Student: The target is a HIT family hydrolase from Sphingomonadaceae: MSLVGTYDPDNVFAKILRGELPCHRIWEDEDTLAFLDLFPQSPGHSLIIPKRGQARNLLDLDEASIAPLFRRAQMLMRVLVAELDPVGVQLLQFNGGDGGQSVFHVHVHLVPRFAGQALGIHAQQRGDPGELDAMAQRLRARIAQGEGGASEA

The starting minibinder is: SRPDKMMEDMSPAQKKYFKKLYRVLKEKGKTDKETVDYLLYFIQALDSFGPETAFEQIVEMAN

Modelled complex:
Amino acid sequence: MSLVGTYDPDNVFAKILRGELPCHRIWEDEDTLAFLDLFPQSPGHSLIIPKRGQARNLLDLDEASIAPLFRRAQMLMRVLVAELDPVGVQLLQFNGGDGGQSVFHVHVHLVPRFAGQALGIHAQQRGDPGELDAMAQRLRARIAQGEGGASEA
Amino acid sequence: SRPDKMMEDMSPAQKKYFKKLYRVLKEKGKTDKETVDYLLYFIQALDSFGPETAFEQIVEMAN
């Protein structure tokens, strides 16, 4: 079940947006929040979520939010490439439990991929909080240098 | 209930490990708020792991 349903305002990403749970923040503006995944598949695995509205997935996303979400994905992808030099970047967005969605607040994954890493291997452990904090700082610093734009925080 | 609502979108395997995690968190003496927050992290972990691995990672996180 779960392709269509009622938005639960107490999901983990909603709590992060309200400041009730912490995150390793990369970027925030009026429309979007970007932060590192706690369970990264690769270095720099990032999430981008809309701040406006209560969309479970792409089926519910207001049309006015589509461009800001993808603009931020583009900006962050450029930052990840400049900072981490991956050989590829996946952009993934899942809709419904049988489509791979587990948190029902729409989110975009950016997953950098590196040479010599086996594809299809799941993340093996939670990201180390210190390493995630350091990665977030690297990405924020790259953004501040003008790669992908200045923060408006 | 809140845990029942959280499970509405889960597969049988995911529900199995969600319920097991709930019991483990209560046995560790977590408050109701902490328990819900760790169950939310389990749900997030399902983006990256199968349900058994997600369970193991959240138990470790809650130590």
């Amino acid at each position: 079940m779960s392709l269509v349903g009622t938005y639960d305002p107490d999901n983990v990403f909603a709590k992060i947006l309200r400041g009730e749970l912490p995150c390793h923040r990369i970027w925030e503006d009026e429309d979007t929040l970007a932060f590192l995944d706690l369970f990264p598949q690769s270095p720099g695995h990032s999430l981008i979520i809309p701040k406006r509205g209560q969309a479970r997935n792409l089926l519910d996303l207001d049309e006015a939010s589509i461009a800001p979400l993808f603009r931020r994905a583009q900006m962050l992808m450029r930052v990840l490439v400049a900072e981490l030099d991956p050989v590829g970047v996946q952009l993934l967005q899942f809709n419904g439990g049988d489509g791979g969605q587990s948190v029902f607040h729409v989110h975009v994954h950016l997953v950098p991929r590196f040479a010599g890493q086996a594809l299809g291997i799941h993340a093996q452990q939670r990201g180390d909080p210190g390493e995630l904090d350091a990665m977030a700082q690297r990405l924020r610093a790259r953004i501040a240098q003008g790669e992908g734009g200045a923060s408006e925080a | 209930s809140r845990p029942d609502k959280m499970m509405e979108d889960m597969s049988p395997a995911q529900k199995k490990y969600f319920k097991k995690l709930y019991r483990v968190l209560k046995e560790k003496g977590k408050t109701d708020k902490e328990t819900v927050d760790y169950l939310l992290y389990f749900i997030q972990a399902l983006d990256s792991f199968g349900p058994e691995t997600a369970f193991e990672q959240i138990v470790e996180m809650a130590n």

Tutor: Every structure and binding outcome here is predicted, and none is measured.

Student: The first design makes substitutions E8T and D47L in the binder. Glu8, in helix 1, has no steady contact, while Asp47, in helix 3, hydrogen-bonds to target Ser102 and His107. Does the target get a stronger partner?

Tutor: No, a far weaker one is predicted, with no reliable bound pose. Leucine's side chain cannot form those hydrogen bonds, a likely cause, though E8T is not ruled out. The start remains our reference, the best design so far.

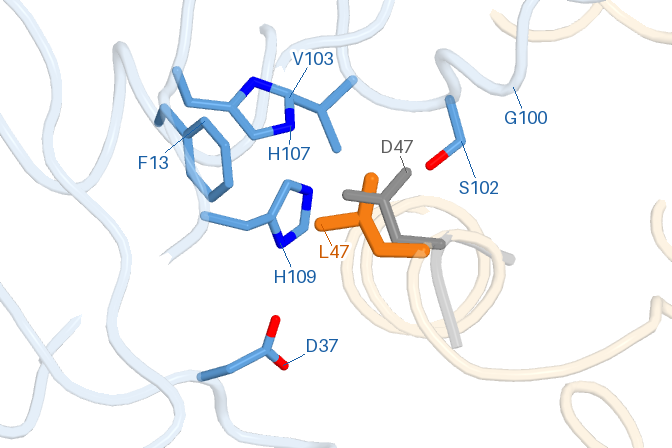
D47L, with the old side chain gray, the new one orange, and target residues including Ser102, His107 and His109 blue. Dashes in these pictures mark polar contacts in a single prediction; the discussion ignores those that don't recur across predictions.

Student: N63A changes the binder's terminal asparagine, which has no lasting hold on the target. Is binding stronger or weaker?

Tutor: Neither; it is predicted to be about equal. Alanine finds no partner either, and the reference stays.

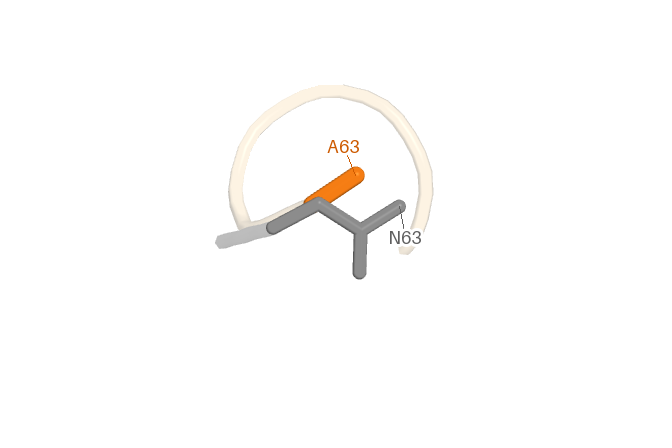
N63A, with no target residue near enough to draw.

Student: Good or bad for binding: E8W with Q57Y? Binder Gln57, in helix 4, rests against target Gln125 and hydrogen-bonds to the Arg126 backbone.

Tutor: Bad, by a wide predicted margin. Trp8 only grazes target Met1, while Tyr57 bonds to the target's Gln124 backbone and leans on Arg126. Binder Tyr41, Ser48 and Phe49 lose some packing, so the added bulk may unsettle the fit, but neither substitution is isolated.

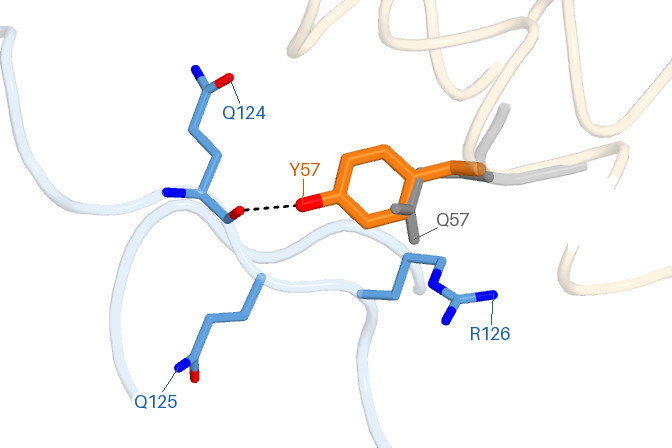
Q57Y beside target Gln124, Gln125 and Arg126.

Student: Binder Phe49, in a loop, touches target Phe39 and Ala123 through Gln125. What is the net effect of F49K?

Tutor: A net loss in predicted binding. Of those partners, lysine keeps only Phe39, and binder Arg2 loses its bonds to target Asp8 and Asp10. A ring probably covers this patch better than a flexible, charged chain.

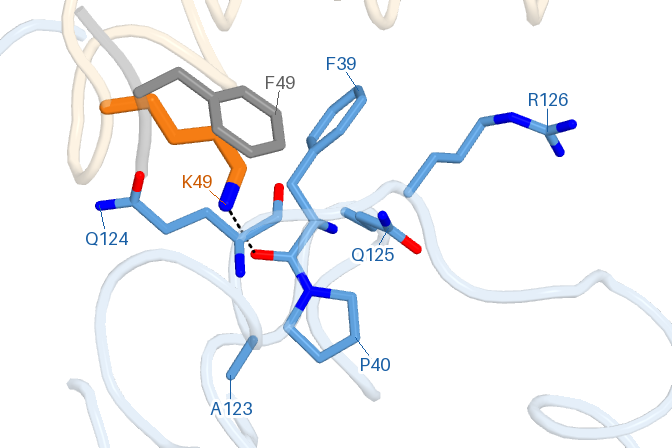
F49K with target Phe39, Pro40 and Ala123 through Arg126.

Student: Binder Leu46, in helix 3, just brushes target Ser102, and Met61, in helix 4, lies against target Arg126. Does L46I with M61V raise, lower or preserve binding?

Tutor: It lowers predicted binding sharply. Ile46 settles against Ser102, but Val61 loses Arg126, and salt bridges to target Asp8 and Lys15 vanish. Both new side chains branch near the backbone, which may suit these helices poorly.

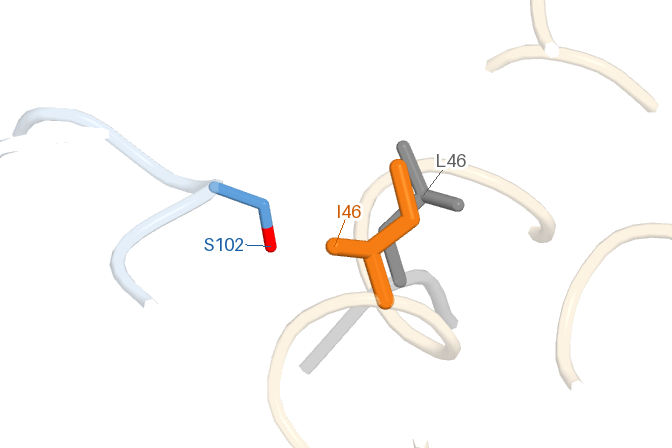
L46I next to target Ser102.

Student: What's the verdict on K5R with D9E? Binder Lys5, in helix 1, makes no steady contact; loop residue Asp9 touches target Ser2 and Phe104 and forms a salt bridge with Arg56.

Tutor: Neutral, with predicted binding about unchanged. Glu9 keeps Arg56 and Phe104, and Arg5 engages nothing. Both charges are conserved, which probably explains it.

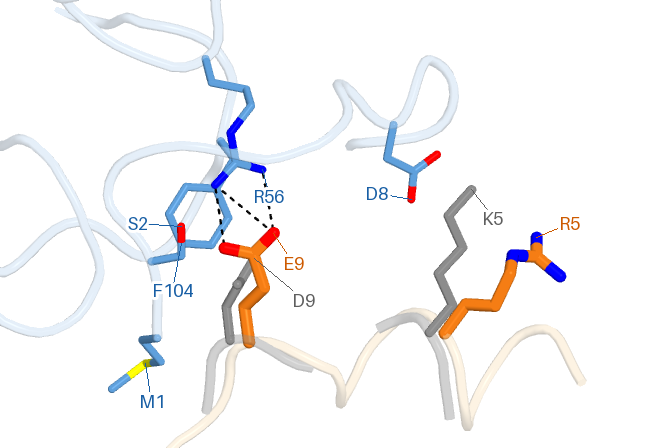
D9E and K5R, with target residues including Ser2, Arg56 and Phe104.

Student: K5I with Q57M replaces that same lysine and the glutamine that bonds to the target's Arg126 backbone. Does this make a stronger partner?

Tutor: Yes, a stronger one is predicted. Ile5 has no steady contact, while Met57 gives up the hydrogen bond and nestles against target Phe39, Gln124 and Gln125. Binder Tyr41 also reaches Phe39, and binder Ser48 shifts to target Gln41. Flexible, nonpolar packing plausibly helps, though the credit cannot be divided. Both substitutions enter the new reference.

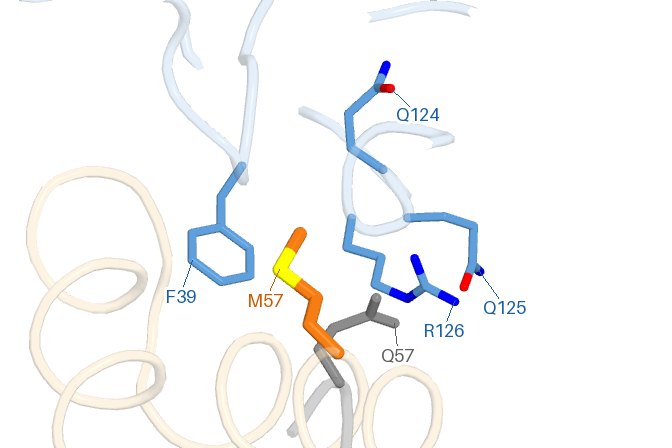
Q57M among target Phe39, Gln124, Gln125 and Arg126.

Student: In this reference, binder Asp47 hydrogen-bonds to target Ser102, His107 and His109. Pick the word for D47E: stronger or weaker?

Tutor: Stronger, in the prediction. Glu47 keeps those bonds, adds one to the target's Val103 backbone, and touches Phe94 and Gln101. Binder Gln44 also gains a hydrogen bond to target Asp37. The extra methylene seems to seat the carboxylate more fully in this polar pocket. D47E joins the reference.

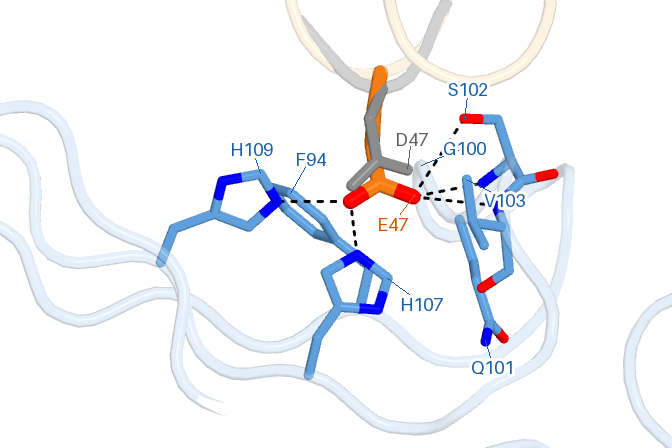
D47E with target Phe94, Gly100 through Val103, His107 and His109.

Student: Is E47L, which swaps that hydrogen-bonding glutamate for leucine, good or bad?

Tutor: Very bad for predicted binding, and no dependable pose emerges. This time leucine comes alone, suggesting that nonpolar bulk cannot replace the carboxylate's bonds.

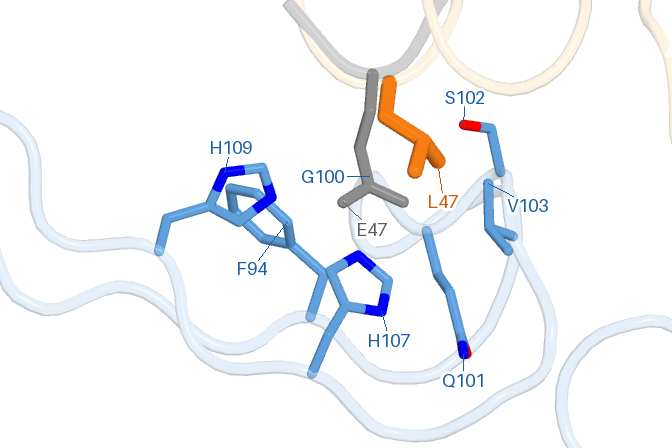
E47L overlaid on the reference pose, near target Ser102, His107 and His109.

Student: Binder Phe49 now touches target Phe39, Pro40 and Gln41, while binder Met61 touches target Phe39 and Arg126. What is the net effect of F49V with M61D?

Tutor: A net loss in modelled binding. Val49 touches only target Ala123, and Asp61 forms a salt bridge with Arg126. Both lose Phe39, as does binder Tyr41, so the new charge pair apparently cannot repay the lost packing.

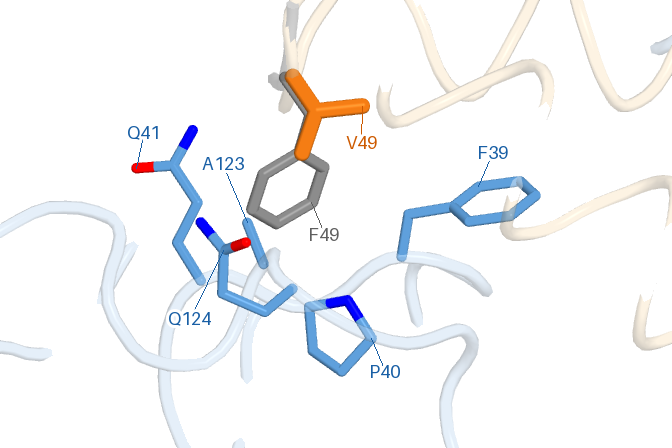
F49V with target Phe39, Pro40, Gln41, Ala123 and Gln124.

Student: The binder's Asp37, in helix 3, forms a salt bridge with target Lys15 and touches Leu21. Does D37L raise, lower or preserve binding?

Tutor: It greatly lowers predicted binding. Leucine still meets Leu21 but cannot pair with Lys15, so the charge appears to be what matters.

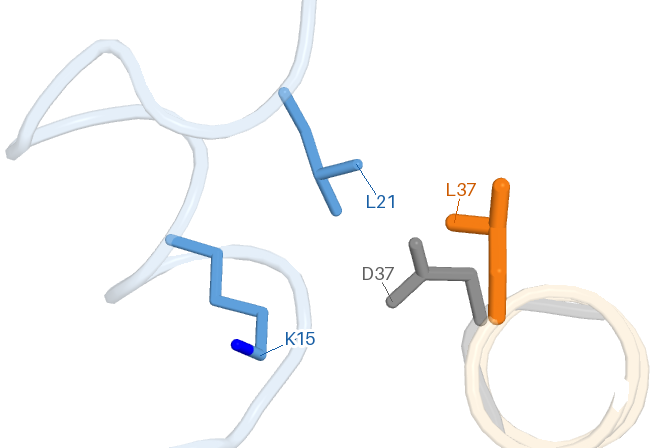
D37L beside target Lys15 and Leu21.

Student: What's the verdict on D9N with S11N? In this binder loop, Asp9 now touches only target Ser2, and Ser11 has no regular partner.

Tutor: Neutral; expected binding hardly moves. Binder Asn9 touches target Ser2 and Phe104, while binder Asn11 stays unengaged. Position 9 seems not to need its charge. The reference stands.

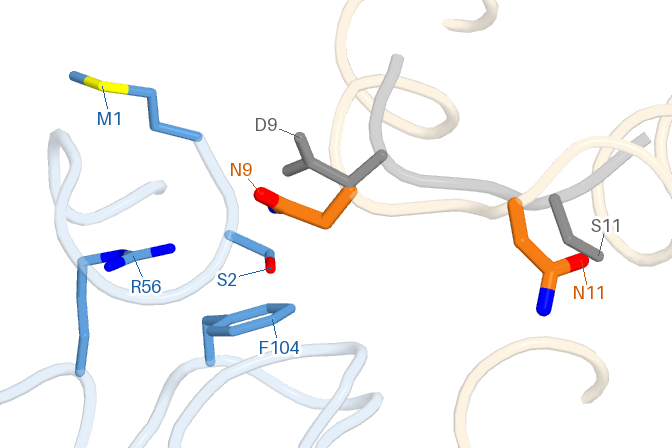
D9N and S11N with target Met1, Ser2, Arg56 and Phe104.

Student: Binder Tyr41, in helix 3, lies across target Val12, Leu21, Leu38 and Phe39. Does Y41T give the target a stronger partner?

Tutor: No, a much weaker one is predicted, without a trustworthy pose. Threonine is probably too short to span that hydrophobic patch.

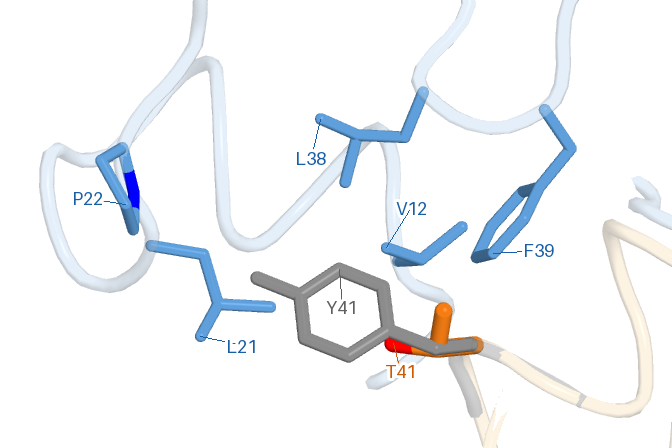
Y41T overlaid on the reference pose, with target Val12, Leu21, Pro22, Leu38 and Phe39.

Student: E47I with M61S replaces the glutamate at the target's histidines and the methionine on its Phe39 and Arg126. Stronger or weaker?

Tutor: Far weaker, as computed, and the binder cannot be placed with confidence. Losing the carboxylate may be enough, as with E47L, so serine's share is unknown.

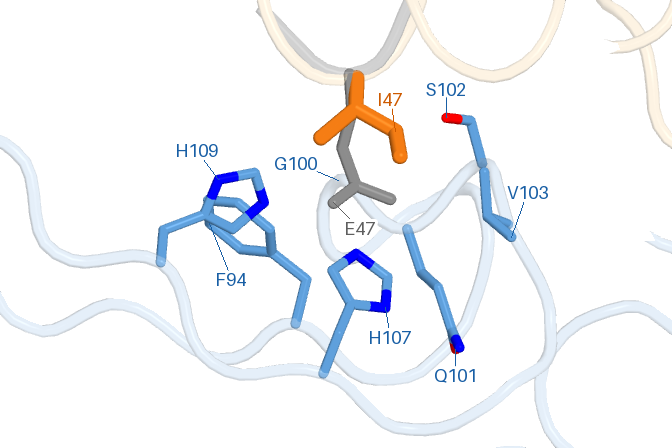
E47I overlaid on the reference pose, near target Phe94, Ser102, His107 and His109.

Student: Binder Ile43, in helix 3, touches target Ser102 and bonds to it through its own backbone; binder Glu60, in helix 4, has no steady contact. Good or bad: I43V with E60D?

Tutor: Neither, the prediction says. Val43 keeps both interactions, plausibly because a backbone bond survives a shorter side chain. Asp60 gains a salt bridge with target Arg126, and the contacts do not explain why no benefit follows. Neither substitution is kept.

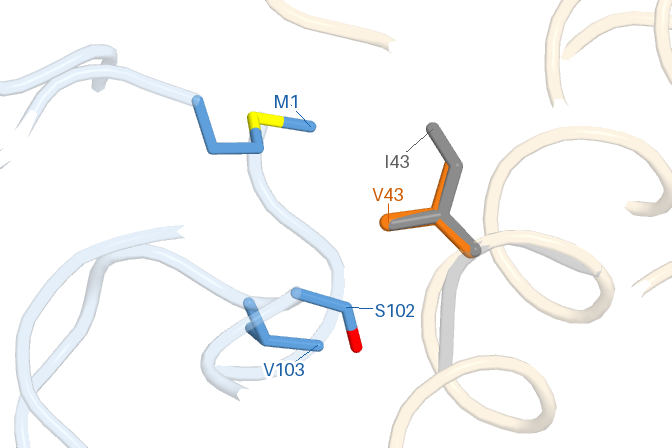
I43V with target Met1, Ser102 and Val103.

Student: Binder Ala45, in helix 3, sits against target Phe39, and binder Glu47 bonds into the histidine pocket. What is the net effect of A45V with E47S?

Tutor: A large net loss in predicted binding, with no convincing pose. Serine is polar but probably lacks the reach and charge needed. Valine might also crowd Phe39, but its effect is not isolated.

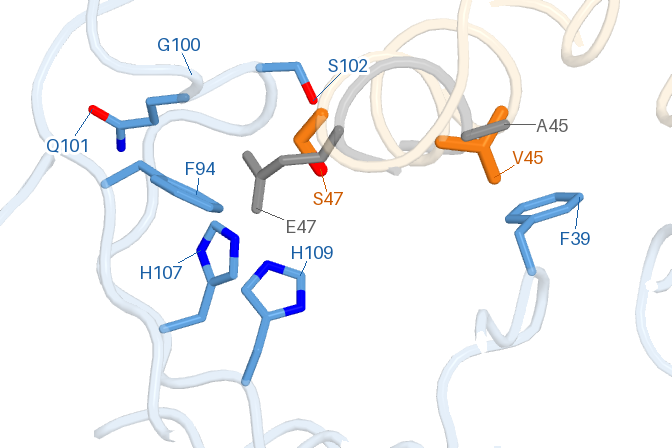
E47S and A45V overlaid on the reference pose, with target residues including Phe39, Ser102 and His107.

Student: Which design is best overall?

Tutor: The one carrying K5I, D47E and Q57M, predicted to bind far better than the start, with a confidently modelled interface: SRPDIMMEDMSPAQKKYFKKLYRVLKEKGKTDKETVDYLLYFIQALESFGPETAFEMIVEMAN

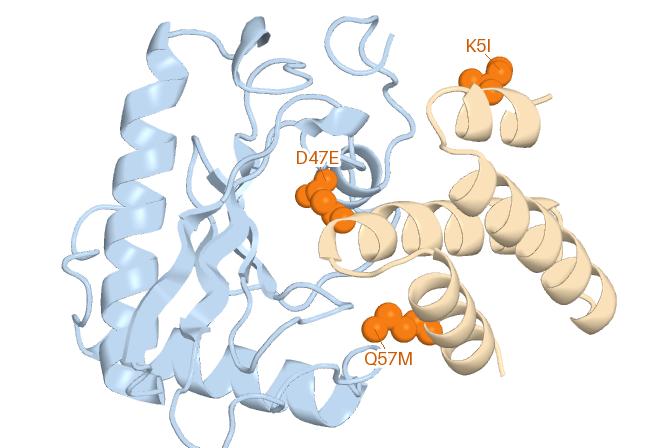
The whole final complex, with the target pale blue, the binder pale orange and side chains that differ from the start as orange spheres.

Student: What does this target want from a binder?

Tutor: The predictions favor an interface carried by helix 3. They call for a carboxylate at binder position 47, preferably glutamate, facing target Ser102, His107 and His109; an acid at 37 for target Lys15; and a large ring at 41 over the target's hydrophobic patch.

Around target Phe39, they favor phenylalanine at binder position 49 and methionines at 57 and 61, though the evidence for the methionines comes only from paired substitutions. Binder positions 5, 9, 11, 43, 60 and 63 tolerate the changes tried.

They argue against uncharged replacements at 37 or 47, removing the rings at 41 or 49, and trading packing on target Phe39 for a salt bridge to Arg126.